Scientist: The target is the ParE toxin of an archaeal parDE type II toxin-antitoxin system: MPDERIRKVVFLDKKVEAAYLKLADATSEEQRLHSQLEEAFKELKKSNERGIKIPSKLWPKEYARLGIDNLWKYDMDNGWRLIYTLSGDKIEVMVIILEWFGHKEYAKRFGYKVG

The starting nanobody, numbered sequentially along its chain, is: QVQLQESGGGLVQAGGSLRLSCAASGNSISGYPMGWYRQAPGKERELVASITVFRRTYYADSVKGRFTISRDNAKNTVYLQMNSLKPEDTAVYYCAAAEGLELGSILTREEDYDYWGQGTQVTVSS

Colleague: All structures and binding outcomes here are computed predictions, not measurements.

Scientist: Is the nanobody's F54Y mutant predicted to bind more tightly than the starting design, our template?

Colleague: No, far less tightly. F54, in CDR2, rests against target L12, G67, I68, T85 and I96, a mostly nonpolar patch. With tyrosine, the nanobody has no reliable placement on the target. The added hydroxyl may lack room, or be buried without a hydrogen-bond partner.

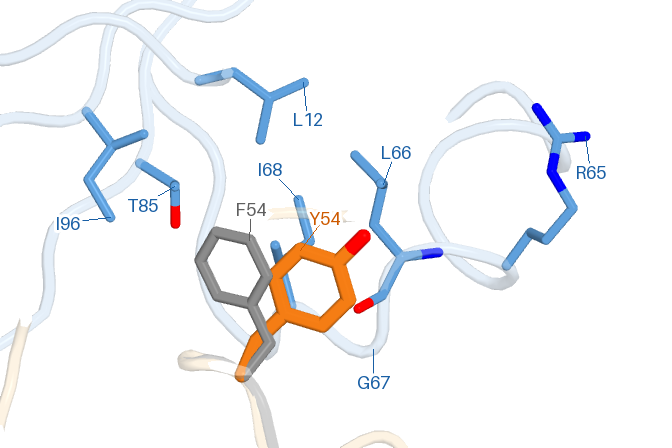
F54Y overlaid on the template's pose, with the old side chain gray, the new one orange, and target residues including L12, I68 and I96 blue. Here and below, any dashes link polar atoms that lie close in one sampled model; a bond that most other predictions lack is treated as absent in the text.

Scientist: Is the L103V, G104A mutant expected to bind worse than the template?

Colleague: Yes, much worse. In CDR3, L103 makes a backbone-to-backbone hydrogen bond with target L12 and packs against L12 and I96, while G104 grazes target L12 and L66. The mutant's pose is uncertain. Valine might fall short of the patch, or alanine might restrict the loop, but their effects can't be separated.

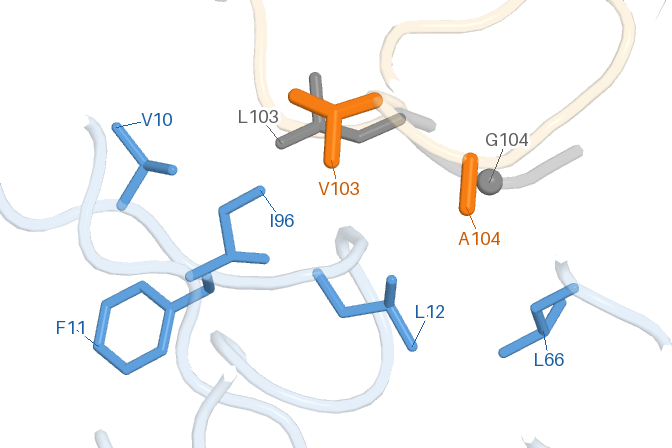
L103V and G104A with target V10, F11, L12, L66 and I96.

Scientist: What's the predicted verdict on G31S?

Colleague: Neutral, so the template keeps glycine. Either residue at this CDR1 position only brushes target M94. The neighboring binder S30 gains a hydrogen bond to target E92, without an evident benefit.

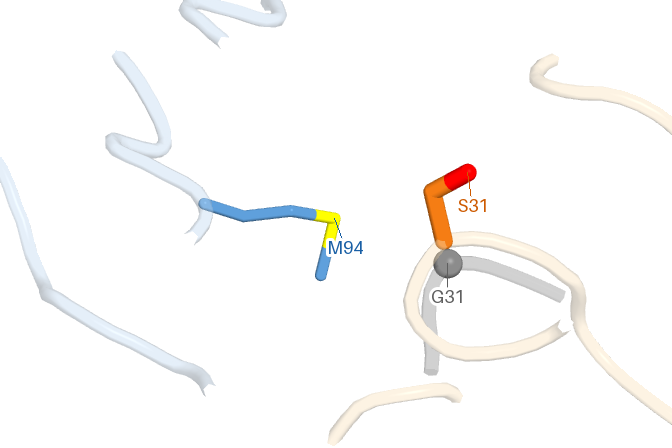
G31S beside target M94.

Scientist: What's the computed effect of R56W on binding?

Colleague: Strongly negative. R56, in CDR2, hydrogen-bonds to the backbone of target R65 and lies against L66 and G67. Tryptophan leaves no dependable pose. Its rigid ring probably can't reach that backbone as the long, flexible arginine does.

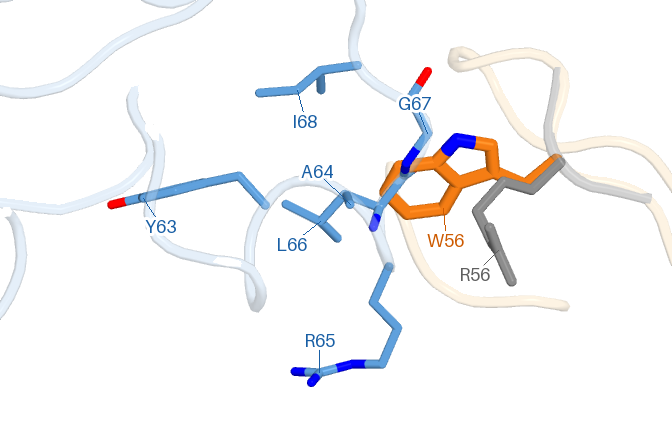
R56W overlaid on the template's pose, with target Y63 through I68.

Scientist: Is predicted binding gained or reduced with R56Y?

Colleague: Greatly reduced, with no clear binding mode. Tyrosine can also donate a hydrogen bond, but apparently neither aromatic residue reproduces arginine's fit along target R65 to G67.

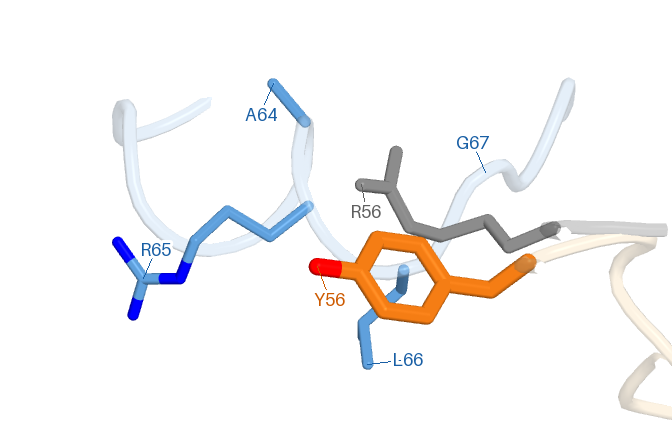
R56Y with target A64, R65, L66 and G67.

Scientist: Should the S28K, S30Y, F54Y mutant bind more tightly than the template?

Colleague: No, it is predicted to bind far less tightly. In the template's CDR1, S28 hydrogen-bonds to target D89, and S30 skims target S87, G88, D89, E92 and M94. The mutant can't be placed with confidence. F54Y is already very damaging alone, so this says little about the CDR1 mutations.

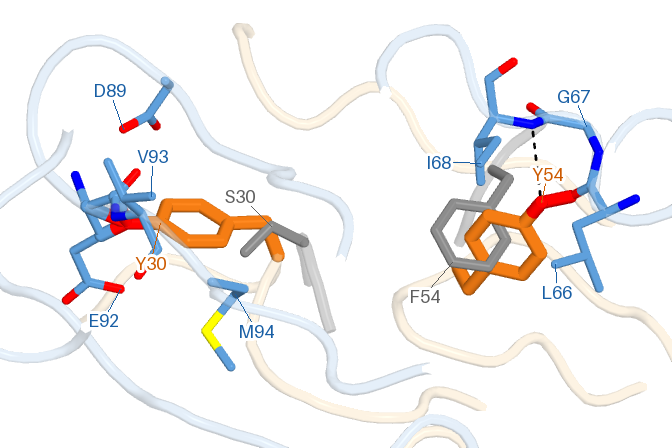
F54Y and S30Y with target residues including I68, D89, E92 and M94.

Scientist: Is F54T modeled as a worse binder than the template?

Colleague: Yes, far worse, and its pose is unresolved. Threonine is short and partly polar, so it probably can't cover the surface that the phenyl ring spans between target L12, I68 and I96.

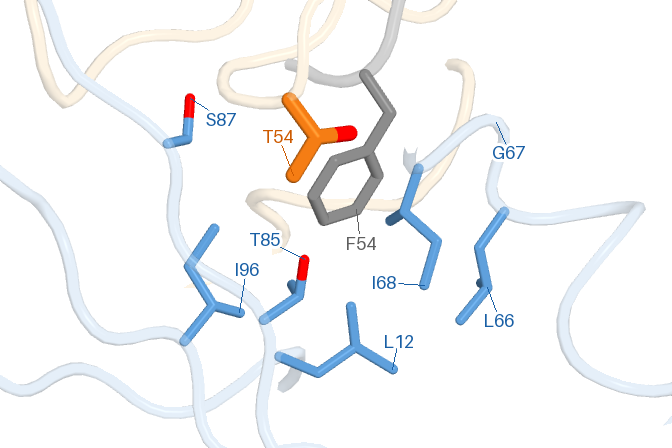
F54T with target residues including L12, I68, T85 and I96.

Scientist: The verdict on S30Y with G104H?

Colleague: Highly detrimental in the prediction. Two small binder residues that only lightly touch the target become rings, and no convincing complex emerges. Crowding is plausible, either near target D89 and E92 or near L12 and L66, but neither mutation can be singled out.

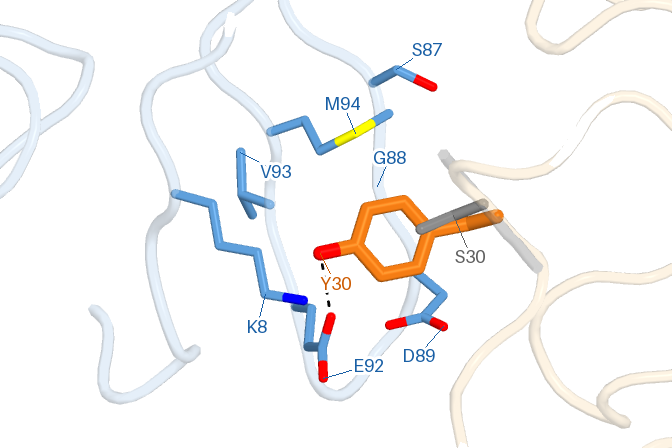
S30Y with target residues including G88, D89, E92 and M94.

Scientist: What effect are F54M and G104N expected to have on binding?

Colleague: A very negative one, with no trustworthy pose. Methionine is hydrophobic but lacks the flat ring that meets target I68 and I96. Asparagine adds bulk and polarity where glycine sits close to target L12 and L66. Either could be responsible.

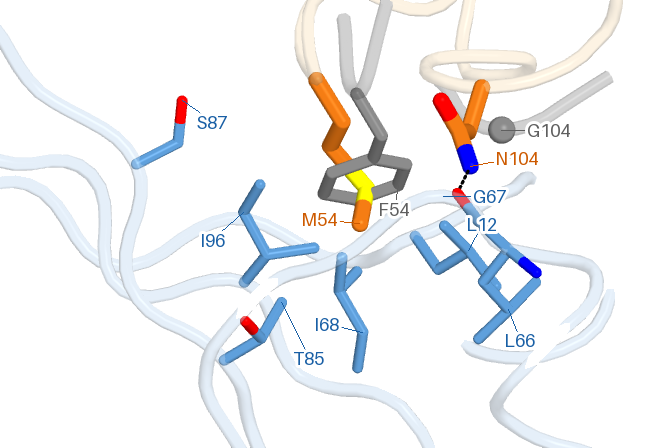
F54M and G104N with target residues including L12, L66, I68 and I96.

Scientist: Is binding gained or reduced with F54A and E102N?

Colleague: Sharply reduced, by prediction. E102, in CDR3, lies against target D13, putting two negative charges close together. Asparagine would remove that repulsion, but alanine strips away most of F54's packing surface. The mutant has no settled pose, and any benefit from E102N could be masked.

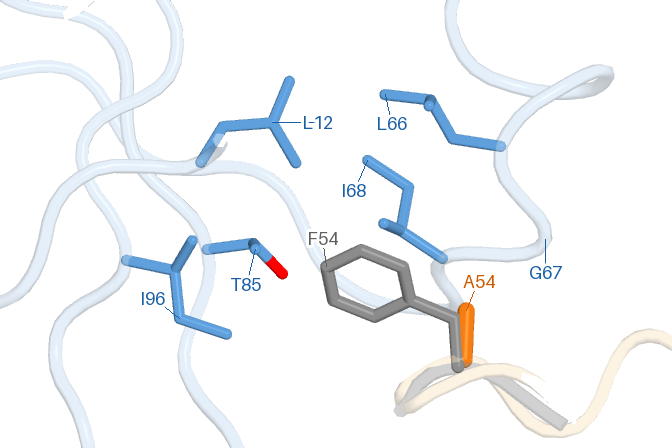
F54A overlaid on the template's pose, with target residues including L12, I68 and I96.

Scientist: Is the S28H, G31Q mutant predicted to bind more tightly than the template?

Colleague: Yes, more tightly, and it becomes the template. H28 keeps serine's hydrogen bond to target D89 and adds packing against I91 and E92. Q31 packs against target M94, which glycine hardly reaches, and hydrogen-bonds to E92. Both longer side chains seem to fill spare space while offering donors to an acidic surface, though their separate contributions are unknown.

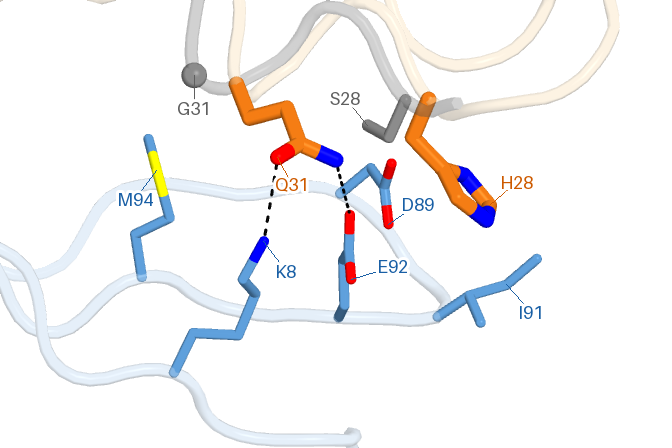
S28H and G31Q with target K8, D89, I91, E92 and M94.

Scientist: Does adding F54H and L103I make predicted binding worse than this template's?

Colleague: Yes, much worse, leaving the pose in doubt. Both original side chains lean on target L12 and I96. Histidine keeps a ring but is smaller and more polar, while isoleucine moves the branch next to the backbone. Either might spoil the fit to this shared patch.

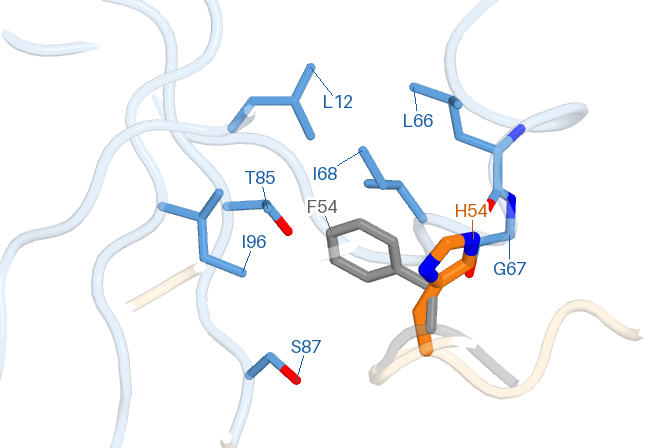
F54H overlaid on the template's pose, with target residues including L12, I68 and I96.

Scientist: What's the verdict on L101G?

Colleague: Beneficial for predicted binding, so it joins the template. L101, in CDR3, packs against target D13 and K14 and makes a backbone-to-backbone hydrogen bond with D13. Glycine gives up that packing, and its backbone bonds to K14 instead. The contacts alone don't explain the gain; perhaps a more flexible loop sits with less strain.

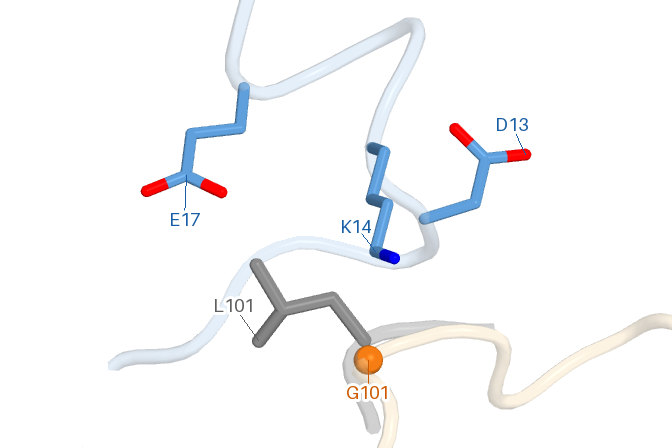
L101G with target D13, K14 and E17.

Scientist: What's the modeled effect of G104P on binding?

Colleague: Strongly negative, with no credible placement. G104 scarcely contacts target L12 and L66, so the cause may lie in the backbone. Proline restricts its angles and removes an amide hydrogen, which could distort the loop carrying binder L103.

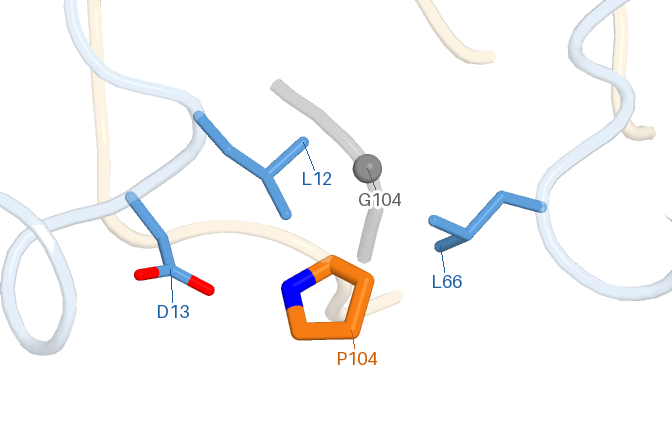
G104P overlaid on the template's pose, with target L12, D13 and L66.

Scientist: Is predicted binding gained or reduced with F54I and G104S?

Colleague: Heavily reduced, and the complex is poorly defined. Isoleucine is nonpolar but may match the target's L12, I68 and I96 patch less well than a flat ring. Even serine might hinder the CDR3 loop. The pair doesn't reveal which matters more.

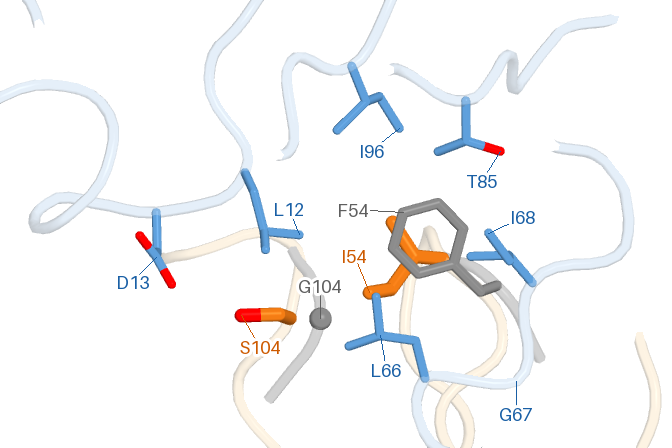
F54I and G104S with target residues including L12, L66, I68 and I96.

Scientist: Is the S30R mutant expected to bind more tightly than the template?

Colleague: No, less tightly. In this template, S30 rests on target G88. Arginine forms salt bridges with target D89 and E92 and packs against E92 and M94. However, binder H28 loses its hydrogen bond to D89 and its packing against I91 and E92. Arginine seems to compete with its neighbor, costing more than the salt bridges return.

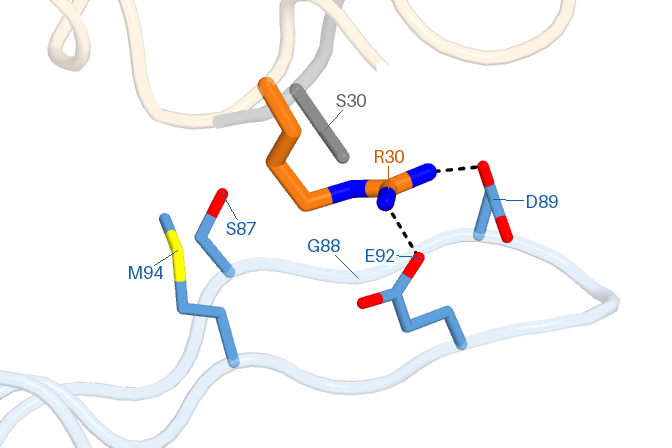
S30R with target S87, G88, D89, E92 and M94.

Scientist: Is the V53R, F54M, R56H mutant worse at binding than the template?

Colleague: Yes, it is predicted to be far worse. V53, in CDR2, lightly touches target S87, M94 and I96, so arginine would bring bulk and charge to a largely nonpolar spot. The mutant also replaces F54's ring and the arginine that bonds to the backbone of target R65. It has no reliable pose, and the blame can't be divided.

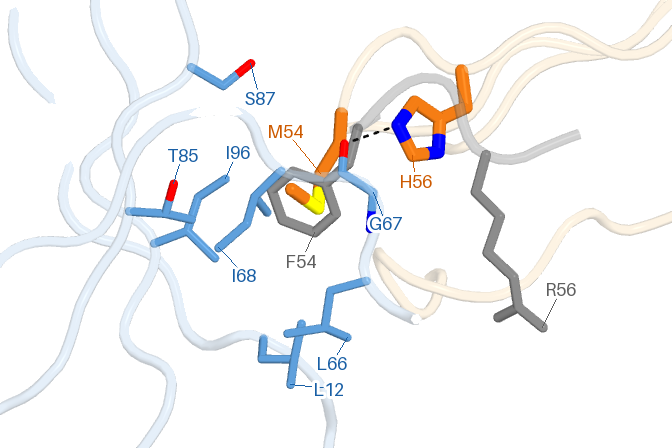
F54M and R56H with target residues including L12, L66, G67 and I96.

Scientist: What's the predicted verdict on S30H, Y58N and S105R together?

Colleague: Beneficial, and all three enter the template. H30 keeps the contact with target G88, adds packing against D89, E92 and M94, and hydrogen-bonds to E92. Binder Q31 loses its own bond to E92, but H28 retains its contacts. Binder positions 58, in CDR2, and 105, in CDR3, make no consistent target contact before or after. That points toward H30, although indirect effects from the other mutations remain possible.

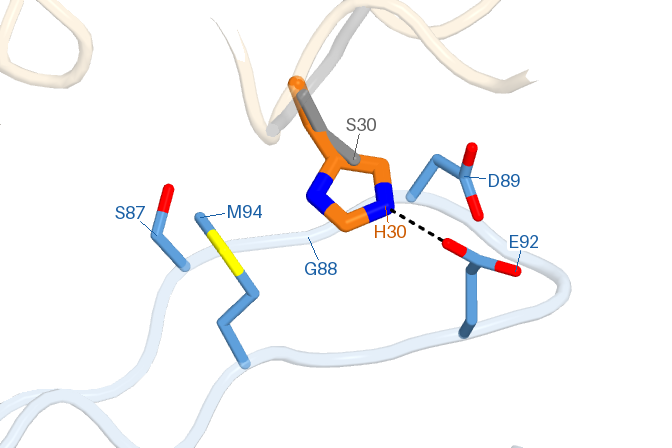
S30H with target S87, G88, D89, E92 and M94.

Scientist: Which design comes out best overall?

Colleague: The one carrying S28H, S30H, G31Q, Y58N, L101G and S105R. It has a confidently modeled interface and is predicted to bind far better than the starting nanobody: QVQLQESGGGLVQAGGSLRLSCAASGNHIHQYPMGWYRQAPGKERELVASITVFRRTNYADSVKGRFTISRDNAKNTVYLQMNSLKPEDTAVYYCAAAEGGELGRILTREEDYDYWGQGTQVTVSS

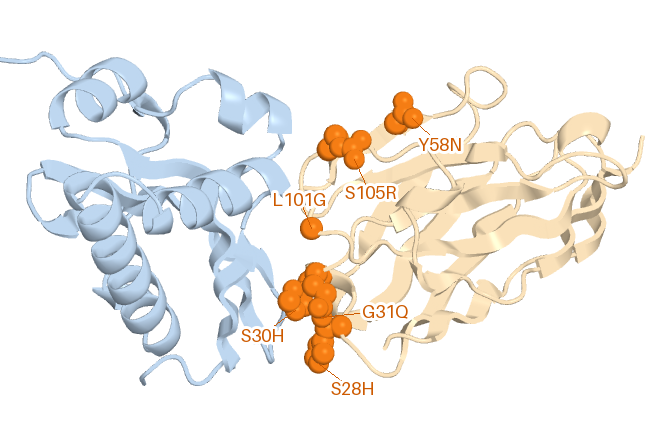
The final complex, with the target pale blue, the binder pale orange, and side chains that differ from the start as orange spheres.

Scientist: So what does this target want from a binder?

Colleague: The predictions favor a hydrophobic center, with binder F54 and L103 sharing target L12 and I96, and binder R56 reaching the backbone of target R65. Avoid tyrosine or threonine at 54 and large aromatics at 56. Every mutant that replaces F54 or L103 fares badly, although L103 never changes alone.

In CDR3, they favor backbone hydrogen bonds from binder 101 and 103 to target K14 and L12, with glycine at 101 and 104. Avoid proline at 104; the evidence against other replacements there comes only from combinations. Whether removing binder E102's charge beside target D13 would help remains open.

CDR1 has room for larger polar side chains. The predictions favor histidines at 28 and 30, hydrogen-bonding to target D89 and E92 while adding packing, and glutamine at 31 against target M94. Avoid arginine at 30 alongside H28: matching the target's charge appears less useful than letting neighboring side chains keep their contacts.